# Shaping a minibinder for a sea anemone protein

The surface covered by this binder lies toward the N-terminal end of the phospholipase A2 inhibitor-like protein from Actinia tenebrosa. It takes in strands, a short helical stretch and the surrounding loops, with a mix of nonpolar, polar and charged side chains.

Target sequence, which may be a single domain of the protein: MQYNKLTKLKSEYFNNAPSIKSFDLHNNRLKILQAHSFEGLPNLKMLDLTGNHIRDIEPQALNGLPYLTYLSLDDNQLTELKAGTFDPAVRLRNLYITQNQIESMDHDVVNVLSQLQNFRLSENKIQRLPAGIFKGMMNLETLDIRKNKITELKGGHFKDNSKLGQL

Starting minibinder, 68 residues: MDPIAFAQRLDGSYFVGSLVGDPLELTPLARLSARERAELSAELGIDLDDDDRSWFLAARARARRRRR

Co-folded model of the target and the binder:
């Protein structure tokens, strides 16, 4: 067990490395993704935050990541997905948020992610999907919502998702 | 010490991150001495004779397993 784990990100850590395209911070101790933390990484395409302790993502935390295509927040401590959180990362194709504690999602939190192909939300605490949650996600191919608390699925949730394979 | 971060740049070069005092320090693999590379490899339990890409991927995979 290592004592020297990262607990905060500061944009100045990246002042001399703006060309990073892939950044793996798995198994650190980050608790909050603070606003502007990644603005020193304008070329980032892949960000892996698996296995941290993230319970909150501040507004504008993902600002400055227009090329991000892969984001893993697996195995963190999120309880909700708030509108606006992913708005800066419009090119996301893969979004993994499994093994969190999500109980609620704003109905428009992911509607901006028109390029998203794979969305994983398994092993959370979701009871109901908000109406319109997947509206506009025309490229969604896989959605994993297994091991949640969902008691019913309504066909209207998926009416825009013509490329969606099996849940 | 044990790496806590792994990064790659657009030009293909690989970096490992460690804490040096307060700030995260990203160090290119090309700047590690043979001794530093050997010490990191021993710490992570990986083979020393790999090229930078193979070493980086092995080191990252080993760090993921060790920290769980």
């Amino acid at each position: 067990m290592q004592y020297n784990k990262l607990t905060k990100l500061k944009s100045e850590y990246f002042n001399n490395a703006p060309s990073i395209k892939s950044f793996d911070l798995h198994n650190n101790r980050l608790k909050i993704l603070q606003a502007h933390s990644f603005e020193g990484l304008p070329n980032l395409k892949m960000l892996d935050l698996t296995g941290n302790h993230i319970r909150d993502i501040e507004p504008q935390a993902l600002n400055g990541l227009p090329y991000l295509t892969y984001l893993s927040l697996d195995d963190n401590q999120l309880t909700e997905l708030k509108a606006g959180t992913f708005d800066p990362a419009v090119r996301l194709r893969n979004l993994y948020i499994t093994q969190n504690q999500i109980e609620s999602m704003d109905h428009d939190v992911v509607n901006v992610l028109s390029q998203l192909q794979n969305f994983r939300l398994s092993e959370n605490k979701i009871q109901r999907l908000p109406a319109g949650i997947f509206k506009g996600m025309m490229n969604l191919e896989t959605l994993d919502i297994r091991k949640n608390k969902i008691t019913e699925l309504k066909g209207g949730h998926f009416k825009d998702n013509s490329k969606l394979g099996q849940l | 010490m044990d790496p806590i971060a792994f990064a790659q740049r657009l030009d293909g070069s690989y970096f490992v991150g460690s804490l040096v005092g307060d700030p995260l320090e990203l160090t290119p693999l090309a700047r590690l001495s043979a001794r530093e590379r050997a010490e990191l490899s021993a710490e992570l339990g990986i083979d020393l004779d790999d090229d930078d890409r193979s070493w980086f991927l092995a080191a990252r995979a080993r760090a993921r397993r060790r920290r769980r």

All structures and outcomes here are computed rather than measured, and real binding may differ. Each variant is made from the current lead, the best design so far, and compared with it. Mutations always refer to the binder.

## 1. F15->W

Imagine the starting binder with only F15->W changed. How would its affinity compare? It is predicted to be higher.

The starting design has no reliable placement on the target. In the variant, W15 sits on the binder's second strand but makes no lasting target contact, so contacts do not explain the gain. This variant becomes the current lead.

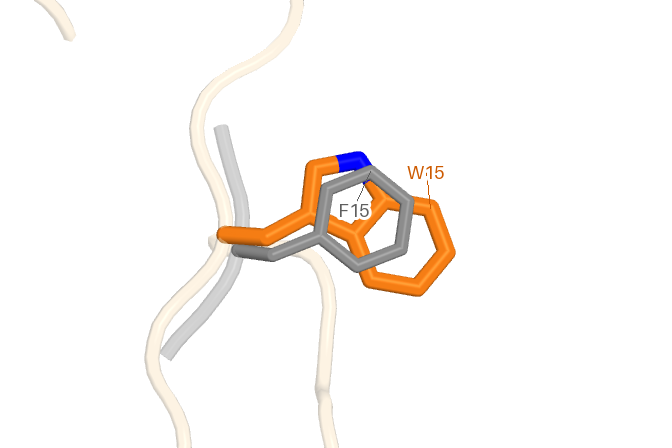
F15->W has no target residue near enough to draw; close-ups show the old side chain in gray, the new one in orange and target residues in blue. The close-ups each come from a single predicted structure, whose polar contacts are dashed; the text goes by what most predictions agree on, which may be fewer bonds.

## 2. L10->F/D22->E

Does L10->F/D22->E weaken or strengthen binding? It weakens predicted binding.

Both positions lie in binder loops. In the current lead, L10 forms a backbone hydrogen bond with target S19 and rests against target S19, K21 and N43, while binder D22 hydrogen-bonds to target Y13. The variant cannot be placed with confidence. The bulkier ring or the longer acid may fit poorly, but their effects cannot be separated. Neither is kept.

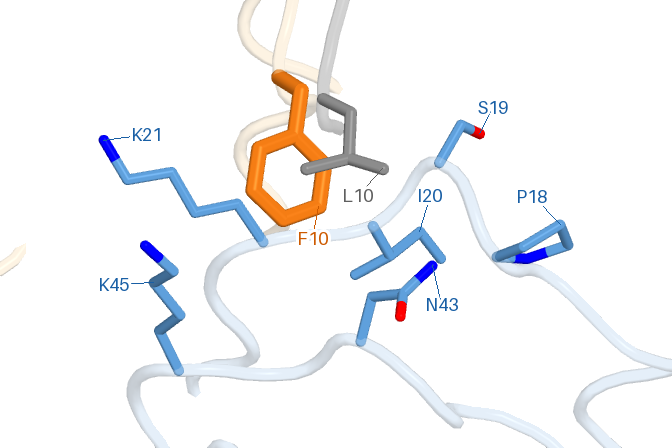
L10->F is shown with target S19, K21, N43 and their neighbors.

## 3. R9->A

Is binding lost with R9->A? No, it is predicted to improve.

On the binder's first strand, R9 hydrogen-bonds to target S19 and lies against S19 and I20. Alanine touches target P18 instead, and a backbone hydrogen bond between binder A63 and target H26 disappears. A gain despite these losses suggests that a small, neutral side chain suits this target loop better than a long, charged one. A9 joins the current lead.

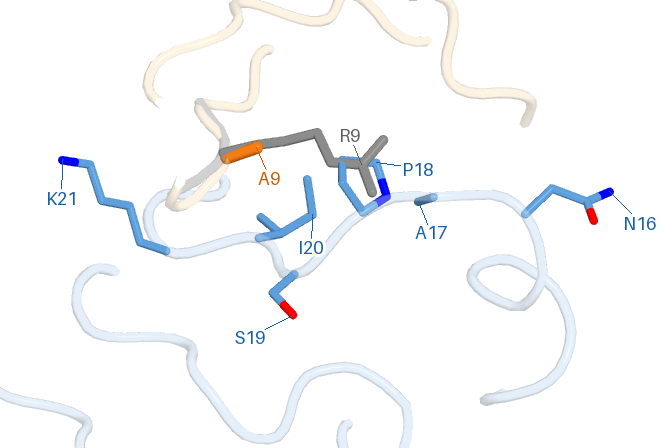
R9->A is shown with target residues N16 through K21.

## 4. A7->D

Does A7->D weaken binding? Yes, the predicted loss is large.

Binder A7, also on the first strand, nestles against target I20 and F23. With aspartate, no convincing complex emerges. The likely reason is the cost of stripping water from a carboxylate and placing it against nonpolar side chains. A7 stays.

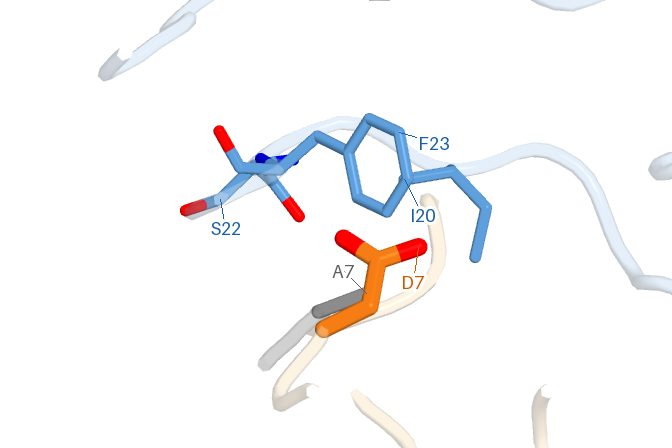
A7->D is overlaid on the earlier design's pose, with target I20, S22 and F23.

## 5. F6->Y

How does F6->Y compare with the current lead in affinity? It matches it closely in the prediction.

Either ring leans on target H26, and this first-strand position keeps its backbone hydrogen bond with target D24. The added hydroxyl finds no new partner, while binder R64 loses a backbone hydrogen bond to target N27 at no evident net cost. The mutation is not carried forward.

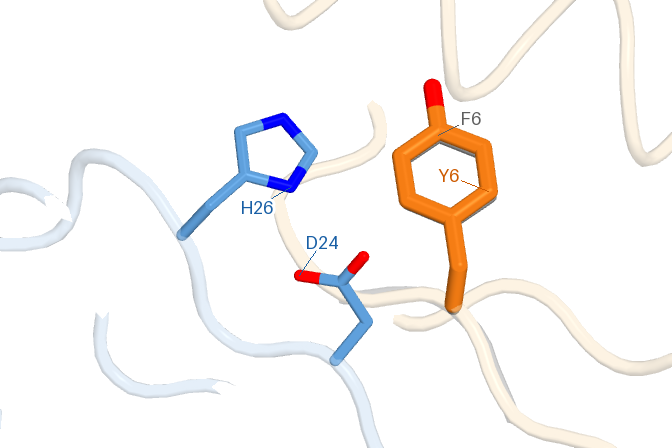
F6->Y is shown with target D24 and H26.

## 6. A7->K/L24->M

Imagine the current lead with A7->K/L24->M. How would its affinity compare? It is expected to be far lower.

Before the change, binder A7 contacts target I20 and F23, and binder L24, on the third strand, meets target Y13. Afterward, the binder has no dependable position. A charge at position 7 is a plausible cause, as with aspartate, although methionine may contribute. Both mutations are dropped.

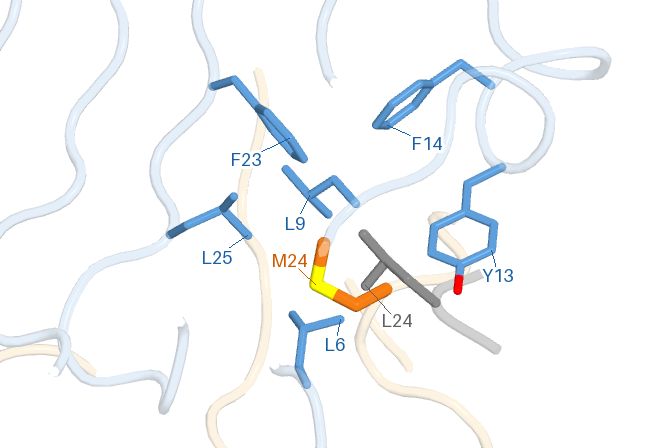
L24->M is overlaid on the earlier design's pose, with target residues including L6, Y13 and F23.

## 7. L24->Q

Does L24->Q weaken or strengthen binding? It weakens it in the model.

Glutamine keeps leucine's contact with target Y13, reaches target L6 and L9, and hydrogen-bonds to the backbone of target K10. Elsewhere, binder L26 gains contact with target F23 and binder R66 gains a backbone hydrogen bond to target N27, while binder P23 leaves target Y13. Extra contacts need not help: a polar amide probably suits this largely hydrophobic patch less well than leucine. L24 stays.

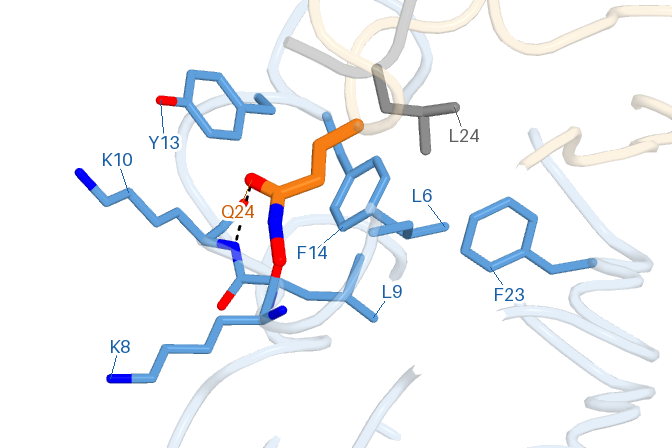
L24->Q is shown with target L6, L9, K10, Y13 and their neighbors.

## 8. A7->P/R64->M

Is binding lost with A7->P/R64->M? Yes, predicted binding declines sharply.

R64, on the binder's second helix, forms salt bridges with target D24 and D48, rests on target H26, and makes backbone hydrogen bonds to H26 and N27. Methionine cannot pair with those acids. Proline, replacing the alanine against target I20 and F23, lacks a backbone NH and may distort the strand. Either could explain why the variant finds no credible placement, and neither is kept.

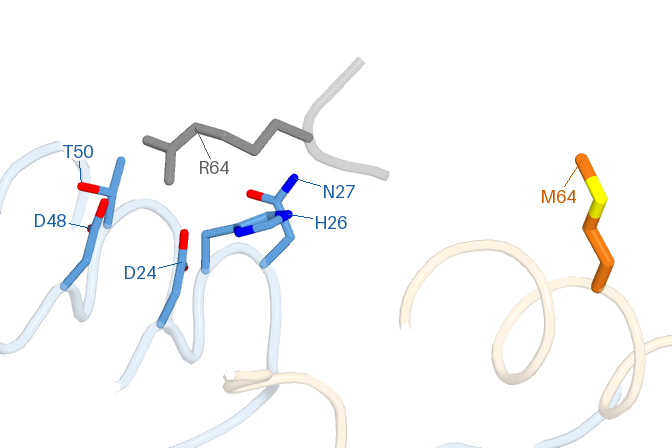
R64->M is overlaid on the earlier design's pose, with target residues including D24, H26 and D48.

## 9. F6->Y/A7->E/L24->M/R64->Y

Does F6->Y/A7->E/L24->M/R64->Y weaken binding? Yes, it is predicted to weaken it greatly.

The modelled complex is too uncertain to give contacts. F6->Y was neutral alone, so suspicion falls more on the acid introduced beside target I20 and F23 and on the loss of the arginine that paired with target D24 and D48. Methionine beside target Y13 may matter too. No single cause is isolated, and the current lead stands.

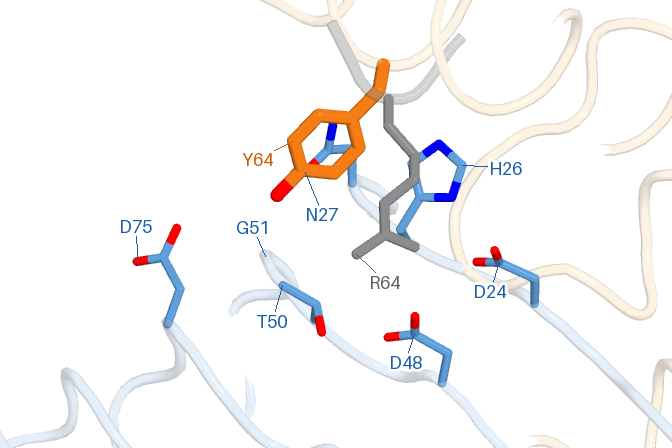
R64->Y is overlaid on the earlier design's pose, with target residues including D24, H26, D48 and D75.

## 10. F6->T/P23->E

How does F6->T/P23->E compare with the current lead in affinity? It is predicted to outperform it by a wide margin.

Binder T6 gives up the ring's contact with target H26 but keeps the backbone hydrogen bond with target D24. On the third strand, where proline only lay against target Y13, E23 retains that contact and adds a hydrogen bond to Y13 and a salt bridge with target K10. Binder I4, W15 and L24 gain contacts with target K5, N16 and F23, respectively, while binder R60 loses its salt bridge with target D24.

The new polar pairings may help, as may a more regular sheet, since threonine favors strands and proline often disrupts them. Credit cannot be divided, and both mutations enter the current lead.

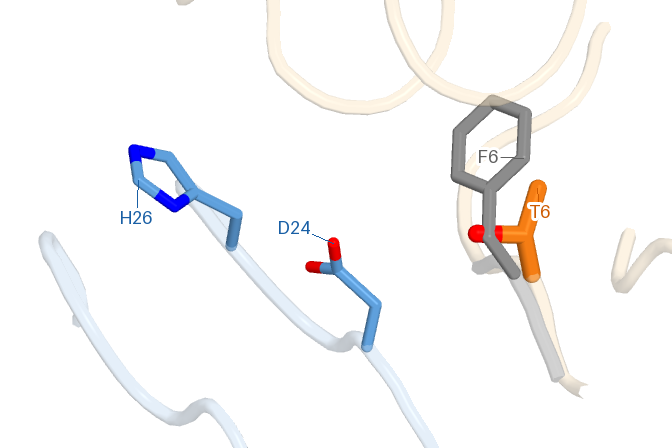
F6->T is shown with target D24 and H26.

## 11. A9->Y

Imagine changing only A9->Y. How would affinity compare? The computed affinity is far lower.

In the current lead, binder A9 sits against target S19. With tyrosine, the binder has no trustworthy placement. Alanine has now fared better than both arginine and tyrosine, which suggests that bulk is unwelcome beside this target loop. A9 stays.

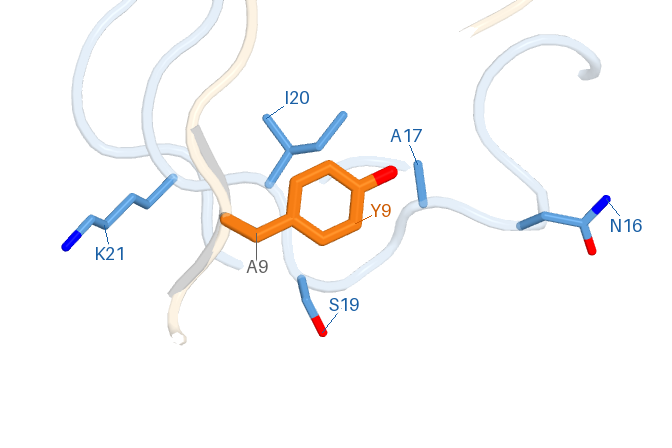
A9->Y is shown with target N16, A17, S19, I20 and K21.

## 12. D2->I/I4->V/W55->F/A63->L

Does D2->I/I4->V/W55->F/A63->L weaken or strengthen binding? It strengthens predicted binding.

Binder positions 2, on the first strand, and 55, on the second helix, have no persistent target contact before or after. V4 keeps isoleucine's backbone hydrogen bond to target N28 but no longer touches target K5. At helix position 63, a backbone hydrogen bond moves from target K5 to N27. Binder W15 and L24 lose their contacts with target N16 and F23, and binder R65 loses a backbone hydrogen bond to target K5. These changes do not explain the gain or single out a mutation. All four are carried forward.

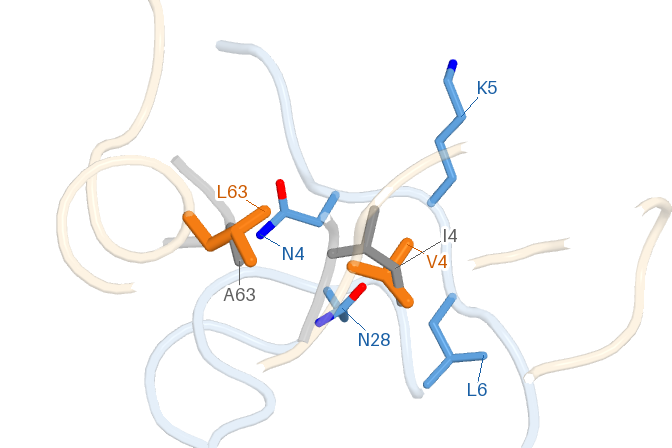
I4->V/A63->L is shown with target N4, K5, L6 and N28.

## 13. W15->S/D22->V

Is binding lost with W15->S/D22->V? Yes, a steep decline is predicted.

By this stage, binder W15 lies against target A17 and I20, whereas binder D22 only grazes target Y13. The variant has no well-defined place on the target. Replacing the broad indole with a small, polar serine seems the likelier cause, but valine's part is not tested separately. Neither mutation is kept.

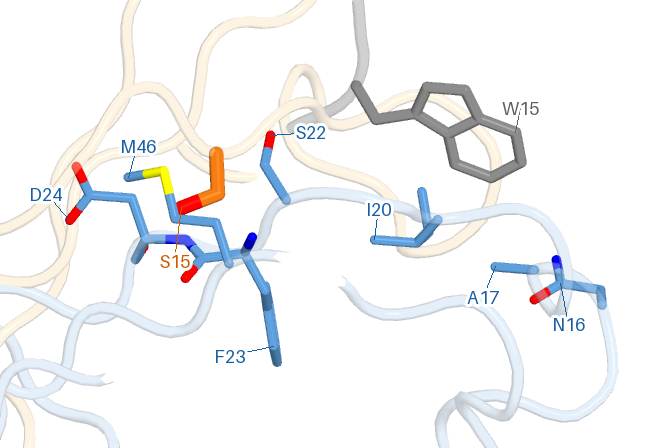
W15->S is overlaid on the earlier design's pose, with target residues including A17, I20 and F23.

## 14. L29->I/L48->E/S54->D/R67->P

Does L29->I/L48->E/S54->D/R67->P weaken binding? No, predicted binding looks unaffected.

Binder loop positions 29 and 48 and helix position 54 make no sustained target contact in either design. Near the binder's end, R67 only brushes target M1, and its proline replacement rests on target N27. These positions probably tolerate change because they are peripheral. The current lead is retained.

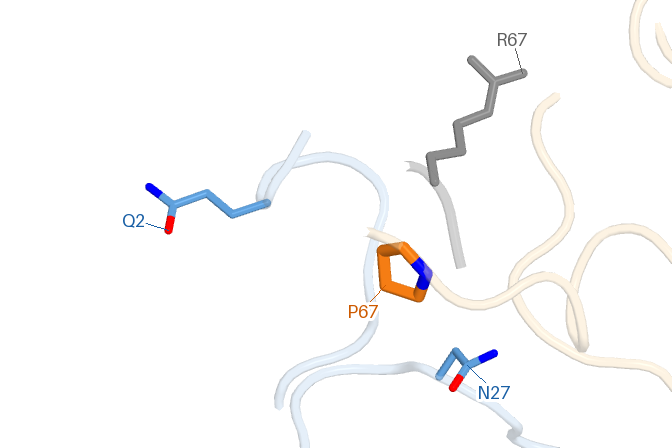
R67->P is shown with target Q2 and N27.

## 15. L19->F/R66->L

How does L19->F/R66->L compare with the current lead in affinity? It is expected to fall short.

On the binder's second strand, phenylalanine keeps leucine's contacts with target K5 and L6 and adds target N4. In the binder's tail, R66 forms a salt bridge with target D75, whereas leucine only skims target N27. Losing that charge pair plausibly explains the decline, though the larger ring could also be at fault. Both mutations are dropped.

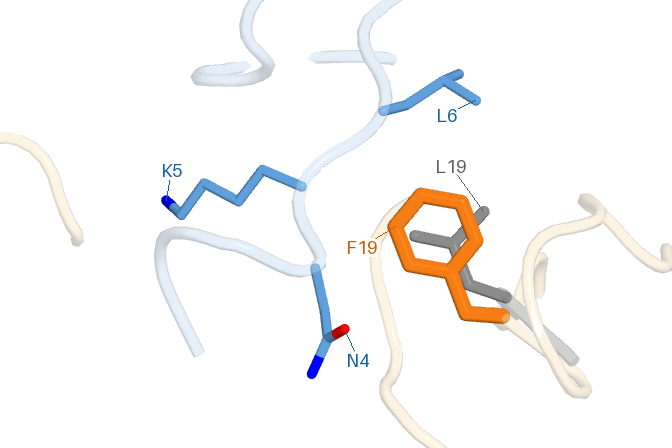
L19->F is shown with target N4, K5 and L6.

## 16. L24->R

Imagine the current lead with only L24->R changed. How would its affinity compare? It is predicted to be far lower.

Arginine keeps leucine's contacts with target L6 and Y13 and adds a hydrogen bond to Y13. However, binder L19 loses contact with target K5 and L6, and binder E23 no longer rests on target Y13. Binder R66 gains a hydrogen bond to the backbone of target H26 but also presses against the like-charged target K5. As with glutamine, a polar group appears ill-suited to this patch, and here it seems to unsettle the surrounding interface. L24 stays.

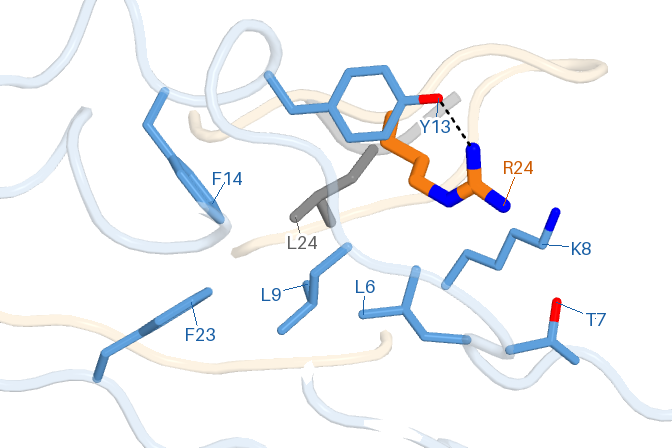
L24->R is shown with target residues including L6, L9, Y13 and F23.

## The best design and what the target favors

Variant 12 is the best design overall and is predicted to bind far better than the start. It carries D2->I/I4->V/F6->T/R9->A/F15->W/P23->E/W55->F/A63->L.

Final sequence: MIPVATAQALDGSYWVGSLVGDELELTPLARLSARERAELSAELGIDLDDDDRSFFLAARARLRRRRR

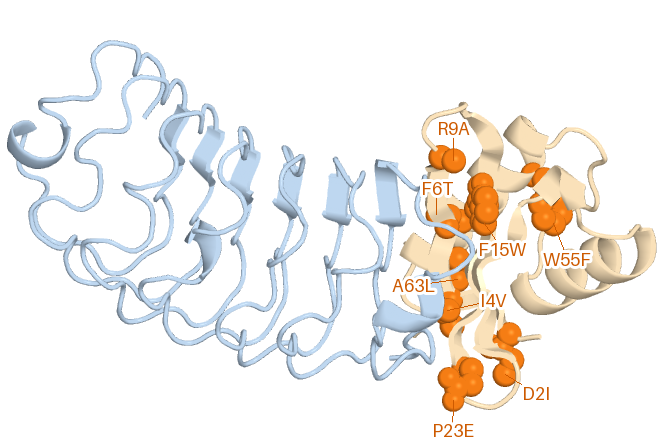
The whole final complex shows the target in pale blue and the binder in pale orange, with side chains that differ from the start as orange spheres.

The predictions favor a binder whose first strand and adjoining loop pair with the target backbone: binder T6 with target D24, Q8 with target K21 and S22, and L10 with target S19. Binder V4 and L63 add backbone hydrogen bonds to target N28 and N27. Small, nonpolar side chains suit binder positions 7 and 9, beside target I20.

Hydrophobic packing extends this interface, with binder W15 on target A17 and I20, L19 on target K5 and L6, L24 on target L6 and Y13, and L26 on target F14 and A17. The favored design also matches polar partners: binder E23 with target Y13, R64 with target D24 and D48, and R66 with target D75. These three positions were only changed alongside others, so their individual worth is inferred.

The predictions argue most clearly against charge at binder position 7, bulk at 9, and polar or charged side chains at 24. More tentatively, they favor keeping the large aromatic at 15 and the arginines at 64 and 66.